# A nanobody against a GNAT family acetyltransferase, swap by swap

The starting design was a 112-residue nanobody directed at a GNAT family acetyltransferase from Actinomycetaceae. All structures and binding outcomes here were computed, and none was measured in an assay.

Target sequence: MAIKIVNEASKVVVDGMNRLLPQLSSSATSMSEEDVARFLEQPSTTLFVYTPDDDPDNILGMLTLVVFEIPTGIRAWVEDVVVAEETRGQGAGRQLVDASVEYAHKIGAKTVDLTSRPTREAANRLYRRTGFEQRETNVYRYNC

Starting binder sequence: EVQLVESGGGLVQAGGSLRLSCVASGITLSNRIVAWYRQPPGNERDWVATILKAATTYADSVKGRFTVSRDNAKNTLYLQMNSLEPEDTATYYCWDAKLDIWGQGTLVTVSS

Here is the predicted structure of the unmutated complex.
């Protein structure tokens, strides 16, 4: 199994992302190759993908790490973690999270944050196993 | 071909200063996450500092003594090292995070 950072759009990447996107949101629309290229060109985002060693064109999971600056430093957030249903239970989620945390450490980020609904029991177990601690804080949303 | 080339290393007395350069070709350094690492003799590479646009962050061991900056016109990253100590002796490397590309390194020796 291999975790890779994707730096360029390709048919393989576009197709892989589009197969996984519906699992993140039932209202997700397909991304064009141009959309993916613009997404990947952002300095603030890093796309990690999970592929079999014997089929590196088969993207079975993905994770987006958002890295941004604020006055107090460089911060990192995990977003859009998804693993294909046929691959669940094989450690793909752990490998994606571990790779993203290692990358954040290498760039000197102080912390890596994420949010997860309390009802997502499997995801929450994964985050605890990979070293995340639940914070006591509020998350607020303003609908524009 | 993407290349990072470090320069400016040398021998300096403790308490002295030195400025390292990392010149990039094949990519534009502006808006990229780029870092300095160092490898002391017989040890692993240690993180020194990172720059993203204007934001910088430093390892505790170098805060207040080292400053990273970027000259976009020259496509060059700098590391200004002040108040150097013998434990700063290392080969210094420039690194592009997303491409995972390293320079060849430049040796800094700080004599007591």
């Amino acid at each position: 199994m291999a975790i890779k950072i994707v730096n360029e759009a390709s048919k393989v990447v576009v197709d892989g992302m589009n197969r996984l996107l519906p699992q993140l949101s039932s209202s997700a629309t397909s991304m064009s190759e141009e959309d993916v290229a613009r997404f990947l060109e952002q300095p603030s985002t890093t796309l990690f993908v999970y592929t079999p060693d014997d089929d590196p064109d088969n993207i079975l999971g993905m994770l987006t790490l958002v890295v941004f600056e604020i006055p107090t430093g460089i911060r990192a957030w995990v977003e859009d973690v998804v693993v294909a249903e046929e691959t669940r239970g094989q450690g793909a989620g752990r490998q994606l999270v571990d790779a993203s945390v290692e990358y954040a450490h290498k760039i000197g980020a102080k912390t890596v944050d994420l949010t997860s609904r309390p009802t997502r029991e499997a995801a929450n177990r994964l985050y605890r196993r990979t070293g995340f601690e639940q914070r006591e804080t509020n998350v607020y949303r303003y609908n524009c | 071909e993407v290349q990072l080339v470090e320069s400016g290393g040398g021998l300096v007395q403790a308490g002295g200063s030195l400025r390292l350069s990392c010149v990039a070709s094949g990519i534009t350094l502006s808006n990229r996450i780029v870092a300095w690492y160092r490898q002391p003799p017989g040890n692993e590479r240690d993180w020194v500092a990172t720059i993203l646009k204007a934001a910088t962050t430093y390892a505790d061991s170098v805060k207040g003594r080292f400053t990273v900056s970027r000259d976009n016109a020259k496509n060059t990253l700098y590391l200004q090292m002040n108040s150097l100590e013998p434990e700063d002796t290392a080969t210094y490397y420039c690194w592009d995070a997303k491409l995972d590309i390293w320079g060849q390194g430049t040796l800094v020796t700080v004599s007591s």

Numbering runs sequentially along each chain, not by an antibody scheme.

The binder sat across several neighboring patches. Its I33, T50, W95 and A97 lay against a target helix bearing Y103, K106 and I107, flanked by framework residues Y37 and W47. In CDR2, L52 covered target strand residues V67, F68 and I74, while K53, A54 and A55 met target E69. In CDR3, K98 hydrogen-bonded to the target backbone at L40, Q42 and T45. In CDR1, N31 rested on target P43.

Each variant was made from, and compared with, the best design so far, called the baseline.

## 1. L52→N

With L52→N, the binder was expected to bind far less tightly. Leucine had covered target V67, F68 and I74, whereas the variant could not be placed reliably. A polar amide probably suited this hydrophobic patch poorly. Leucine stayed.

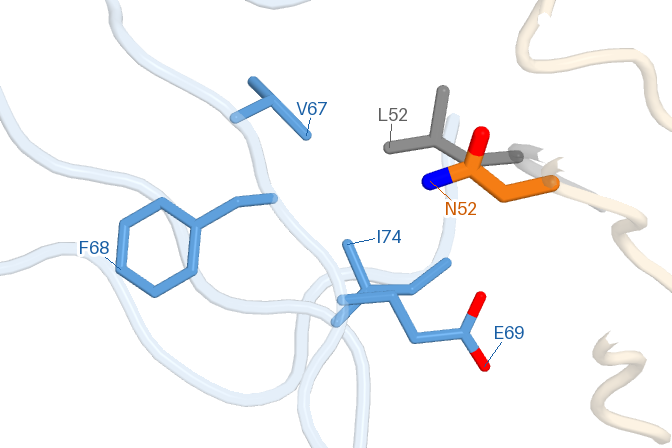
Binder L52→N beside target V67, F68, E69 and I74, with the old side chain gray, the new one orange and target residues blue. Dashes in these pictures mark polar contacts in a single prediction; some don't hold up in repeat predictions, and the text doesn't count them.

## 2. K53→N

Model output for K53→N indicated improved binding. Lysine had leaned on target E69, while asparagine only grazed it. The contacts did not explain the gain, though lysine had shown no salt bridge despite its complementary charge. This variant became the baseline.

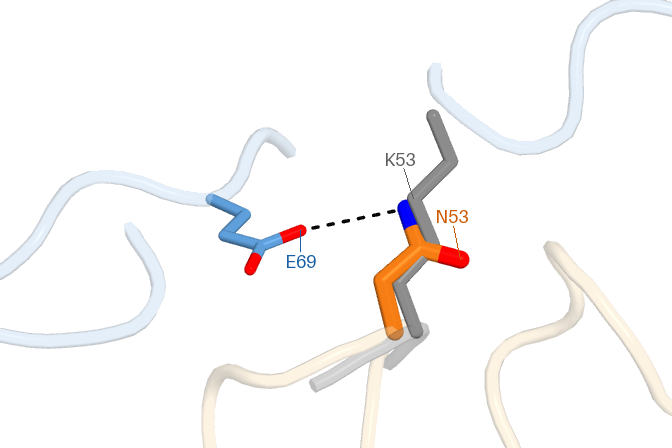
Binder K53→N beside target E69.

## 3. A54→K/K98→T

The predicted affinity with A54→K/K98→T trailed the baseline's by far. A54 had only brushed target E69, but K98 had hydrogen-bonded to target N7, L40, Q42 and T45. No dependable complex emerged. Threonine may have been too short to maintain that network, although either swap could have contributed. Both were dropped.

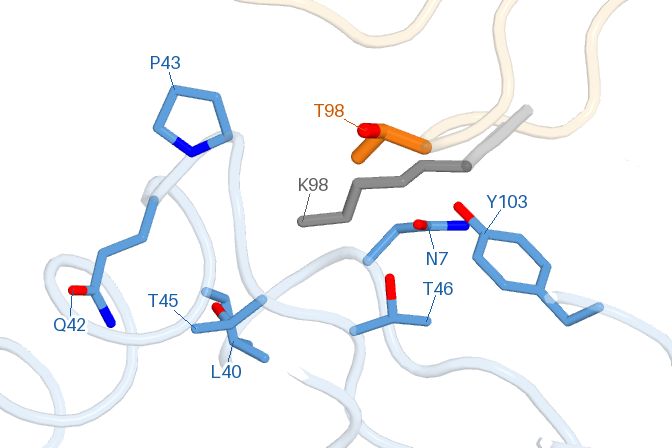
Binder K98→T near target N7, L40, Q42 and T45.

## 4. T50→W/L52→G

With T50→W/L52→G, much weaker binding was expected. T50 had touched target I107 and hydrogen-bonded to its backbone, while L52 had covered target V67 and F68. The new arrangement was uncertain. Tryptophan may have crowded the helix, or glycine may have left a cavity over the strand. Neither was kept.

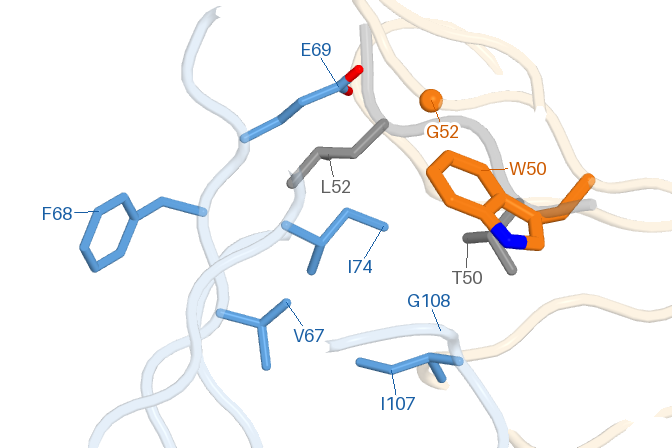
Binder T50→W/L52→G near target V67, F68, I74 and I107.

## 5. T50→P

For T50→P, the model indicated severely impaired binding and gave no trustworthy placement. Proline has neither a hydroxyl nor a backbone NH, so it plausibly removed the hydrogen bond to target I107 and distorted the base of CDR2. Threonine remained.

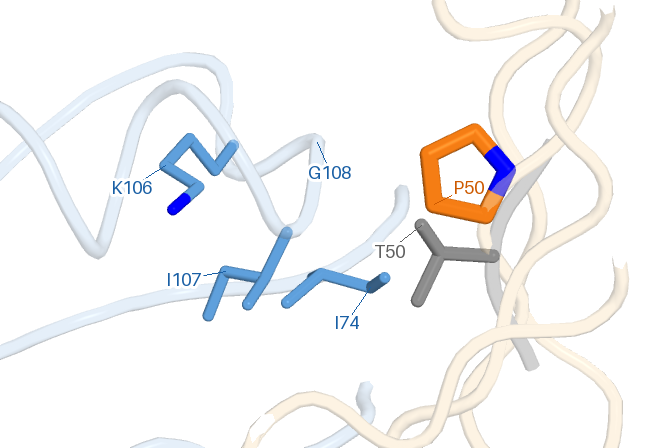
Binder T50→P near target I74, K106, I107 and G108.

## 6. L52→Y

The computed affinity conferred by L52→Y fell below the baseline's. Tyrosine kept leucine's contacts with target V67 and F68 and added I74, while binder N53 settled against target E69. More contact thus brought no benefit, perhaps because the patch preferred a compact, wholly nonpolar side chain. The baseline stood.

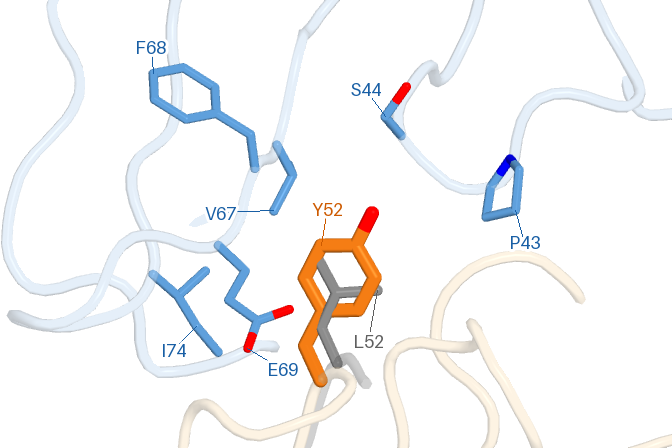
Binder L52→Y near target V67, F68, E69 and I74.

## 7. K98→R

With K98→R, the binder was expected to hold less tightly. Arginine preserved the hydrogen bonds to the target backbone at L40, Q42 and T45, but the bond from its own backbone to target N7 gave way to simple packing. Its broader charged tip may have fitted less neatly. Lysine was retained.

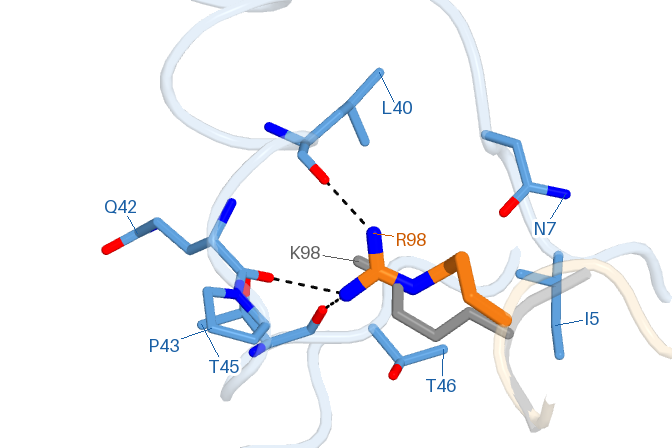
Binder K98→R near target N7, L40, Q42 and T45.

## 8. I33→F/A55→T

Model output for I33→F/A55→T showed greatly impaired binding. I33 had nestled against target V67 and I107, and A55 had met target E69 through packing and a backbone hydrogen bond. The variant's position could not be established. Both swaps added bulk, so crowding was possible at either site. Both were discarded.

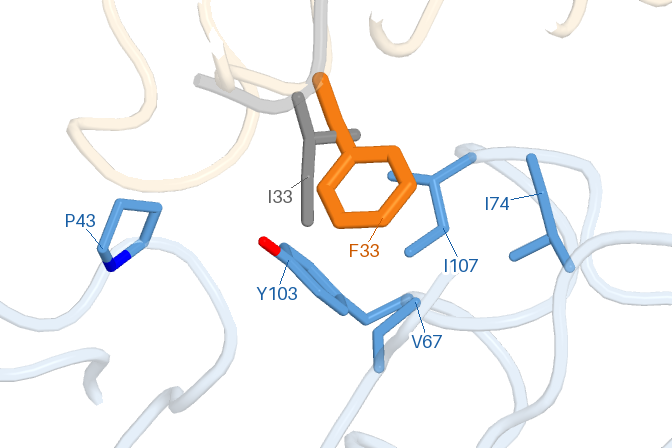
Binder I33→F near target V67, Y103 and I107.

## 9. A97→V/L99→A

The modelled affinity with A97→V/L99→A lagged far behind the baseline's. In CDR3, A97 had rested on target Y103 and L99 on target N7, and no convincing arrangement replaced these contacts. Branched valine may have lacked room, or alanine may have surrendered useful packing. The baseline was unchanged.

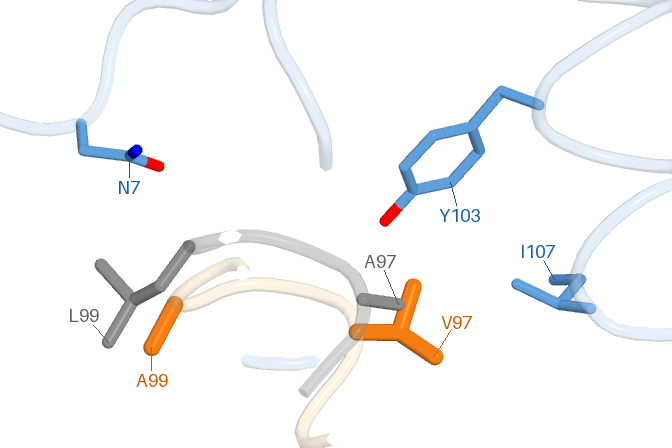
Binder A97→V/L99→A near target N7, Y103 and I107.

## 10. N53→G

With N53→G, the binder was expected to bind about as tightly. Both residues merely skimmed target E69. This suggested that the earlier gain here owed more to removing lysine than to adding an amide. N53 stayed.

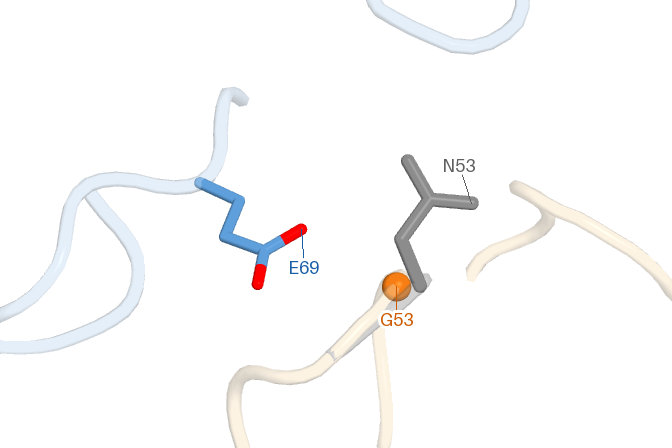
Binder N53→G beside target E69.

## 11. K98→W

For K98→W, the model pointed to sharply impaired binding, with no reliable geometry for the complex. A rigid, uncharged indole probably could not imitate lysine, whose flexible chain and ammonium tip had engaged the target backbone at L40, Q42 and T45. The swap was rejected.

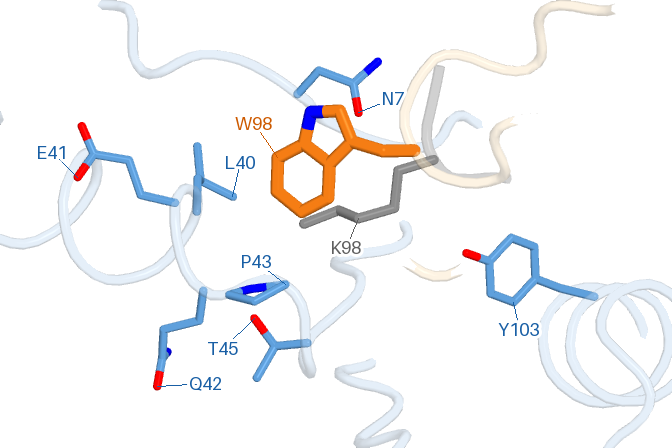
Binder K98→W near target N7, L40, Q42 and T45.

## 12. V34→I

The predicted affinity conferred by V34→I exceeded the baseline's. Neither residue at this CDR1 position touched the target consistently, so contacts offered no explanation. The extra carbon might have improved the nanobody's internal packing. I34 joined N53 in the baseline.

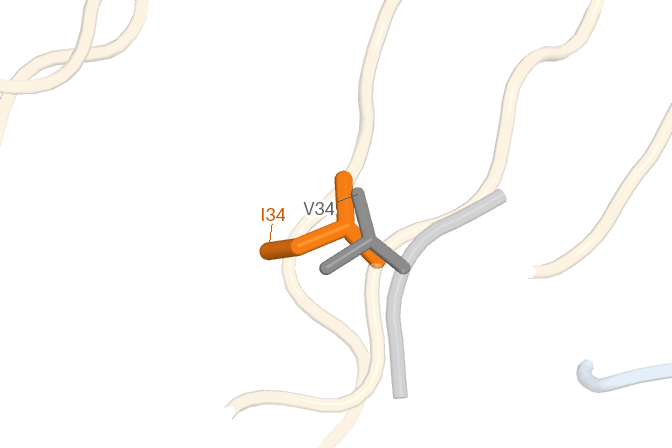
Binder V34→I, with no target residue close enough to be drawn.

## 13. N31→T

With N31→T, roughly unchanged binding was expected. Asparagine had rested on target P43, whereas threonine scarcely reached it, suggesting that close packing there was dispensable. N31 was kept.

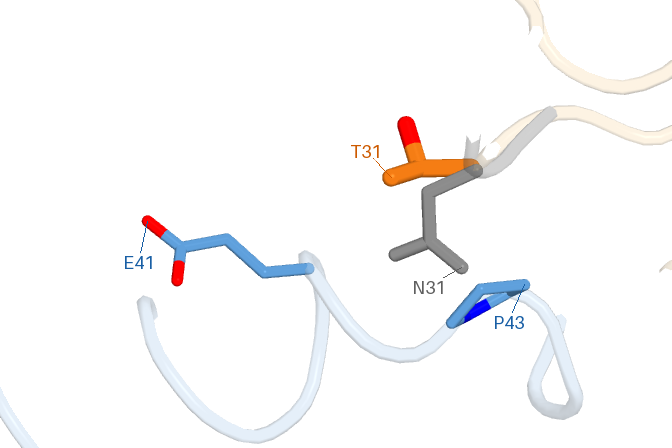
Binder N31→T near target E41 and P43.

## 14. N31→G

Model output for N31→G indicated impaired binding. Contact with target P43 faded, and binder T50 lost a contact with target I74. Meanwhile binder N53 gained a hydrogen bond to target E69, and binder A55 and K98 picked up target I74 and P43, respectively. Since threonine had loosened the same contact at position 31 without penalty, glycine's flexibility was a likelier cause. The swap was dropped.

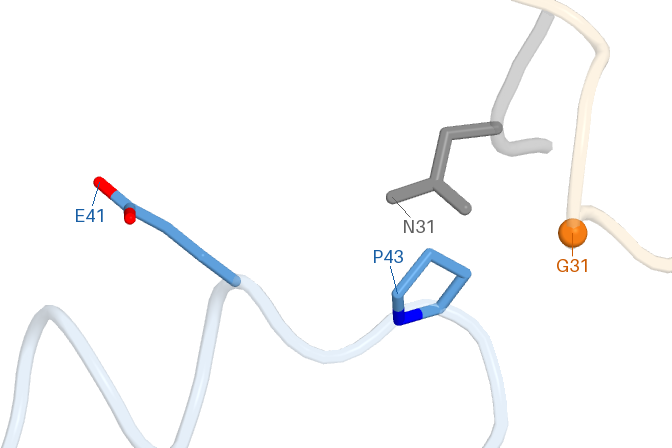
Binder N31→G near target E41 and P43.

## 15. A54→G/A55→S

The computed affinity with A54→G/A55→S surpassed the baseline's. G54 lost alanine's faint touch on target E69, and S55 still lay against E69 but without the backbone hydrogen bond. Binder K98 gained packing with target P43 and T46 while giving up its bond to L40. An altered CDR2 turn may have let the binder reseat itself, though neither swap was tested alone. Both entered the baseline.

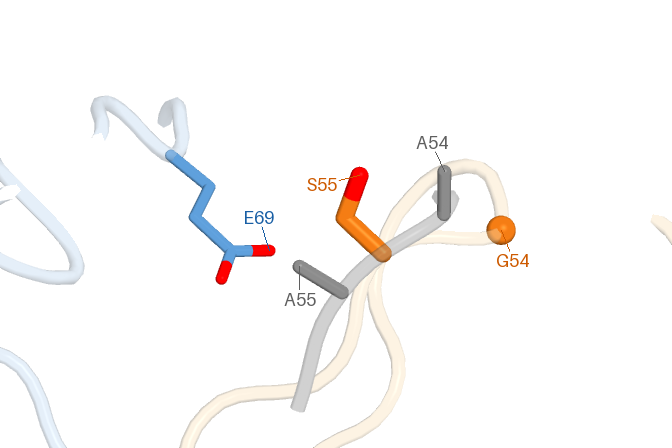
Binder A54→G/A55→S beside target E69.

## 16. S55→R/K98→R

With S55→R/K98→R, the binder was expected to bind less tightly. R55 added a salt bridge to target E69, along with packing and a hydrogen bond at target P71. R98 added hydrogen bonds to target N7 and L40 but lost P43. Binder T50 gained packing with target I107, and binder L52 traded target V67 for I74. These richer contacts did not explain the decline. K98→R had been unfavorable alone and was the natural suspect, leaving the effect of R55 unresolved. Neither was adopted.

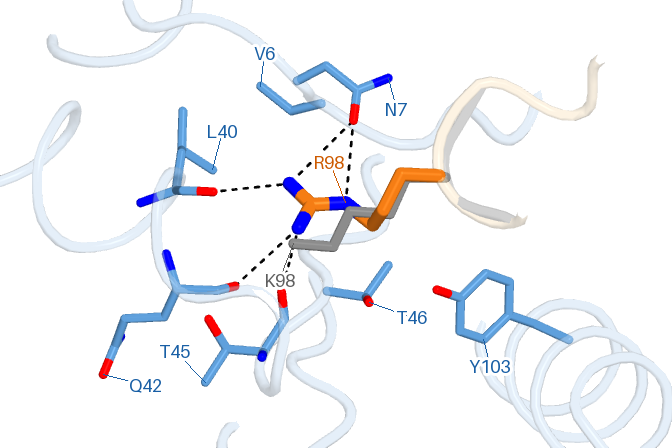
Binder K98→R near target N7, L40, Q42, T45 and T46.

## The resulting design

The best design overall carried V34→I/K53→N/A54→G/A55→S. It was predicted to bind far better than the start, with a confidently modelled interface.

Final binder sequence: EVQLVESGGGLVQAGGSLRLSCVASGITLSNRIIAWYRQPPGNERDWVATILNGSTTYADSVKGRFTVSRDNAKNTLYLQMNSLEPEDTATYYCWDAKLDIWGQGTLVTVSS

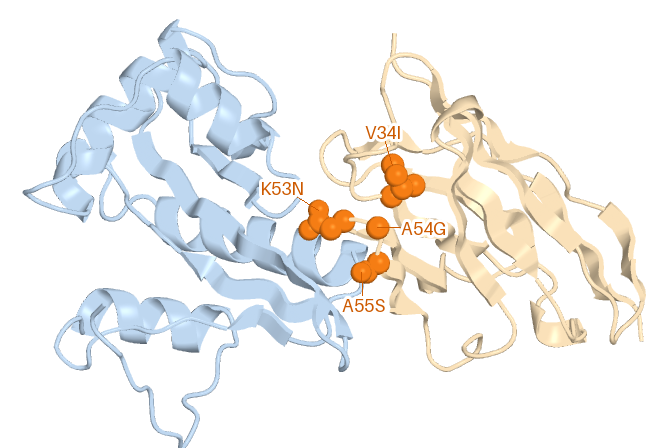
The whole final complex, with the target pale blue, the binder pale orange and side chains that differ from the start as orange spheres.

The predictions favored preserving three binder anchors: a medium-sized hydrophobic leucine at 52 against target V67 and F68, a small hydrogen-bonding threonine at 50 against the backbone of target I107, and a slender lysine at 98 reaching the backbone of target Q42 and T45. Binder I33, Y37, W47, W95 and A97 covered the target helix with aliphatic and aromatic side chains, T57 hydrogen-bonded to target E69, and D100 formed a salt bridge with target K106, although none of these was tested individually.

The predicted gains came away from those anchors: isoleucine at binder position 34, a small neutral residue at 53, and glycine with serine at 54 and 55. The predictions disfavored asparagine or tyrosine at 52, proline at 50, arginine or tryptophan at 98, and glycine at 31. Extra contacts or complementary charges alone were a poor guide to predicted affinity.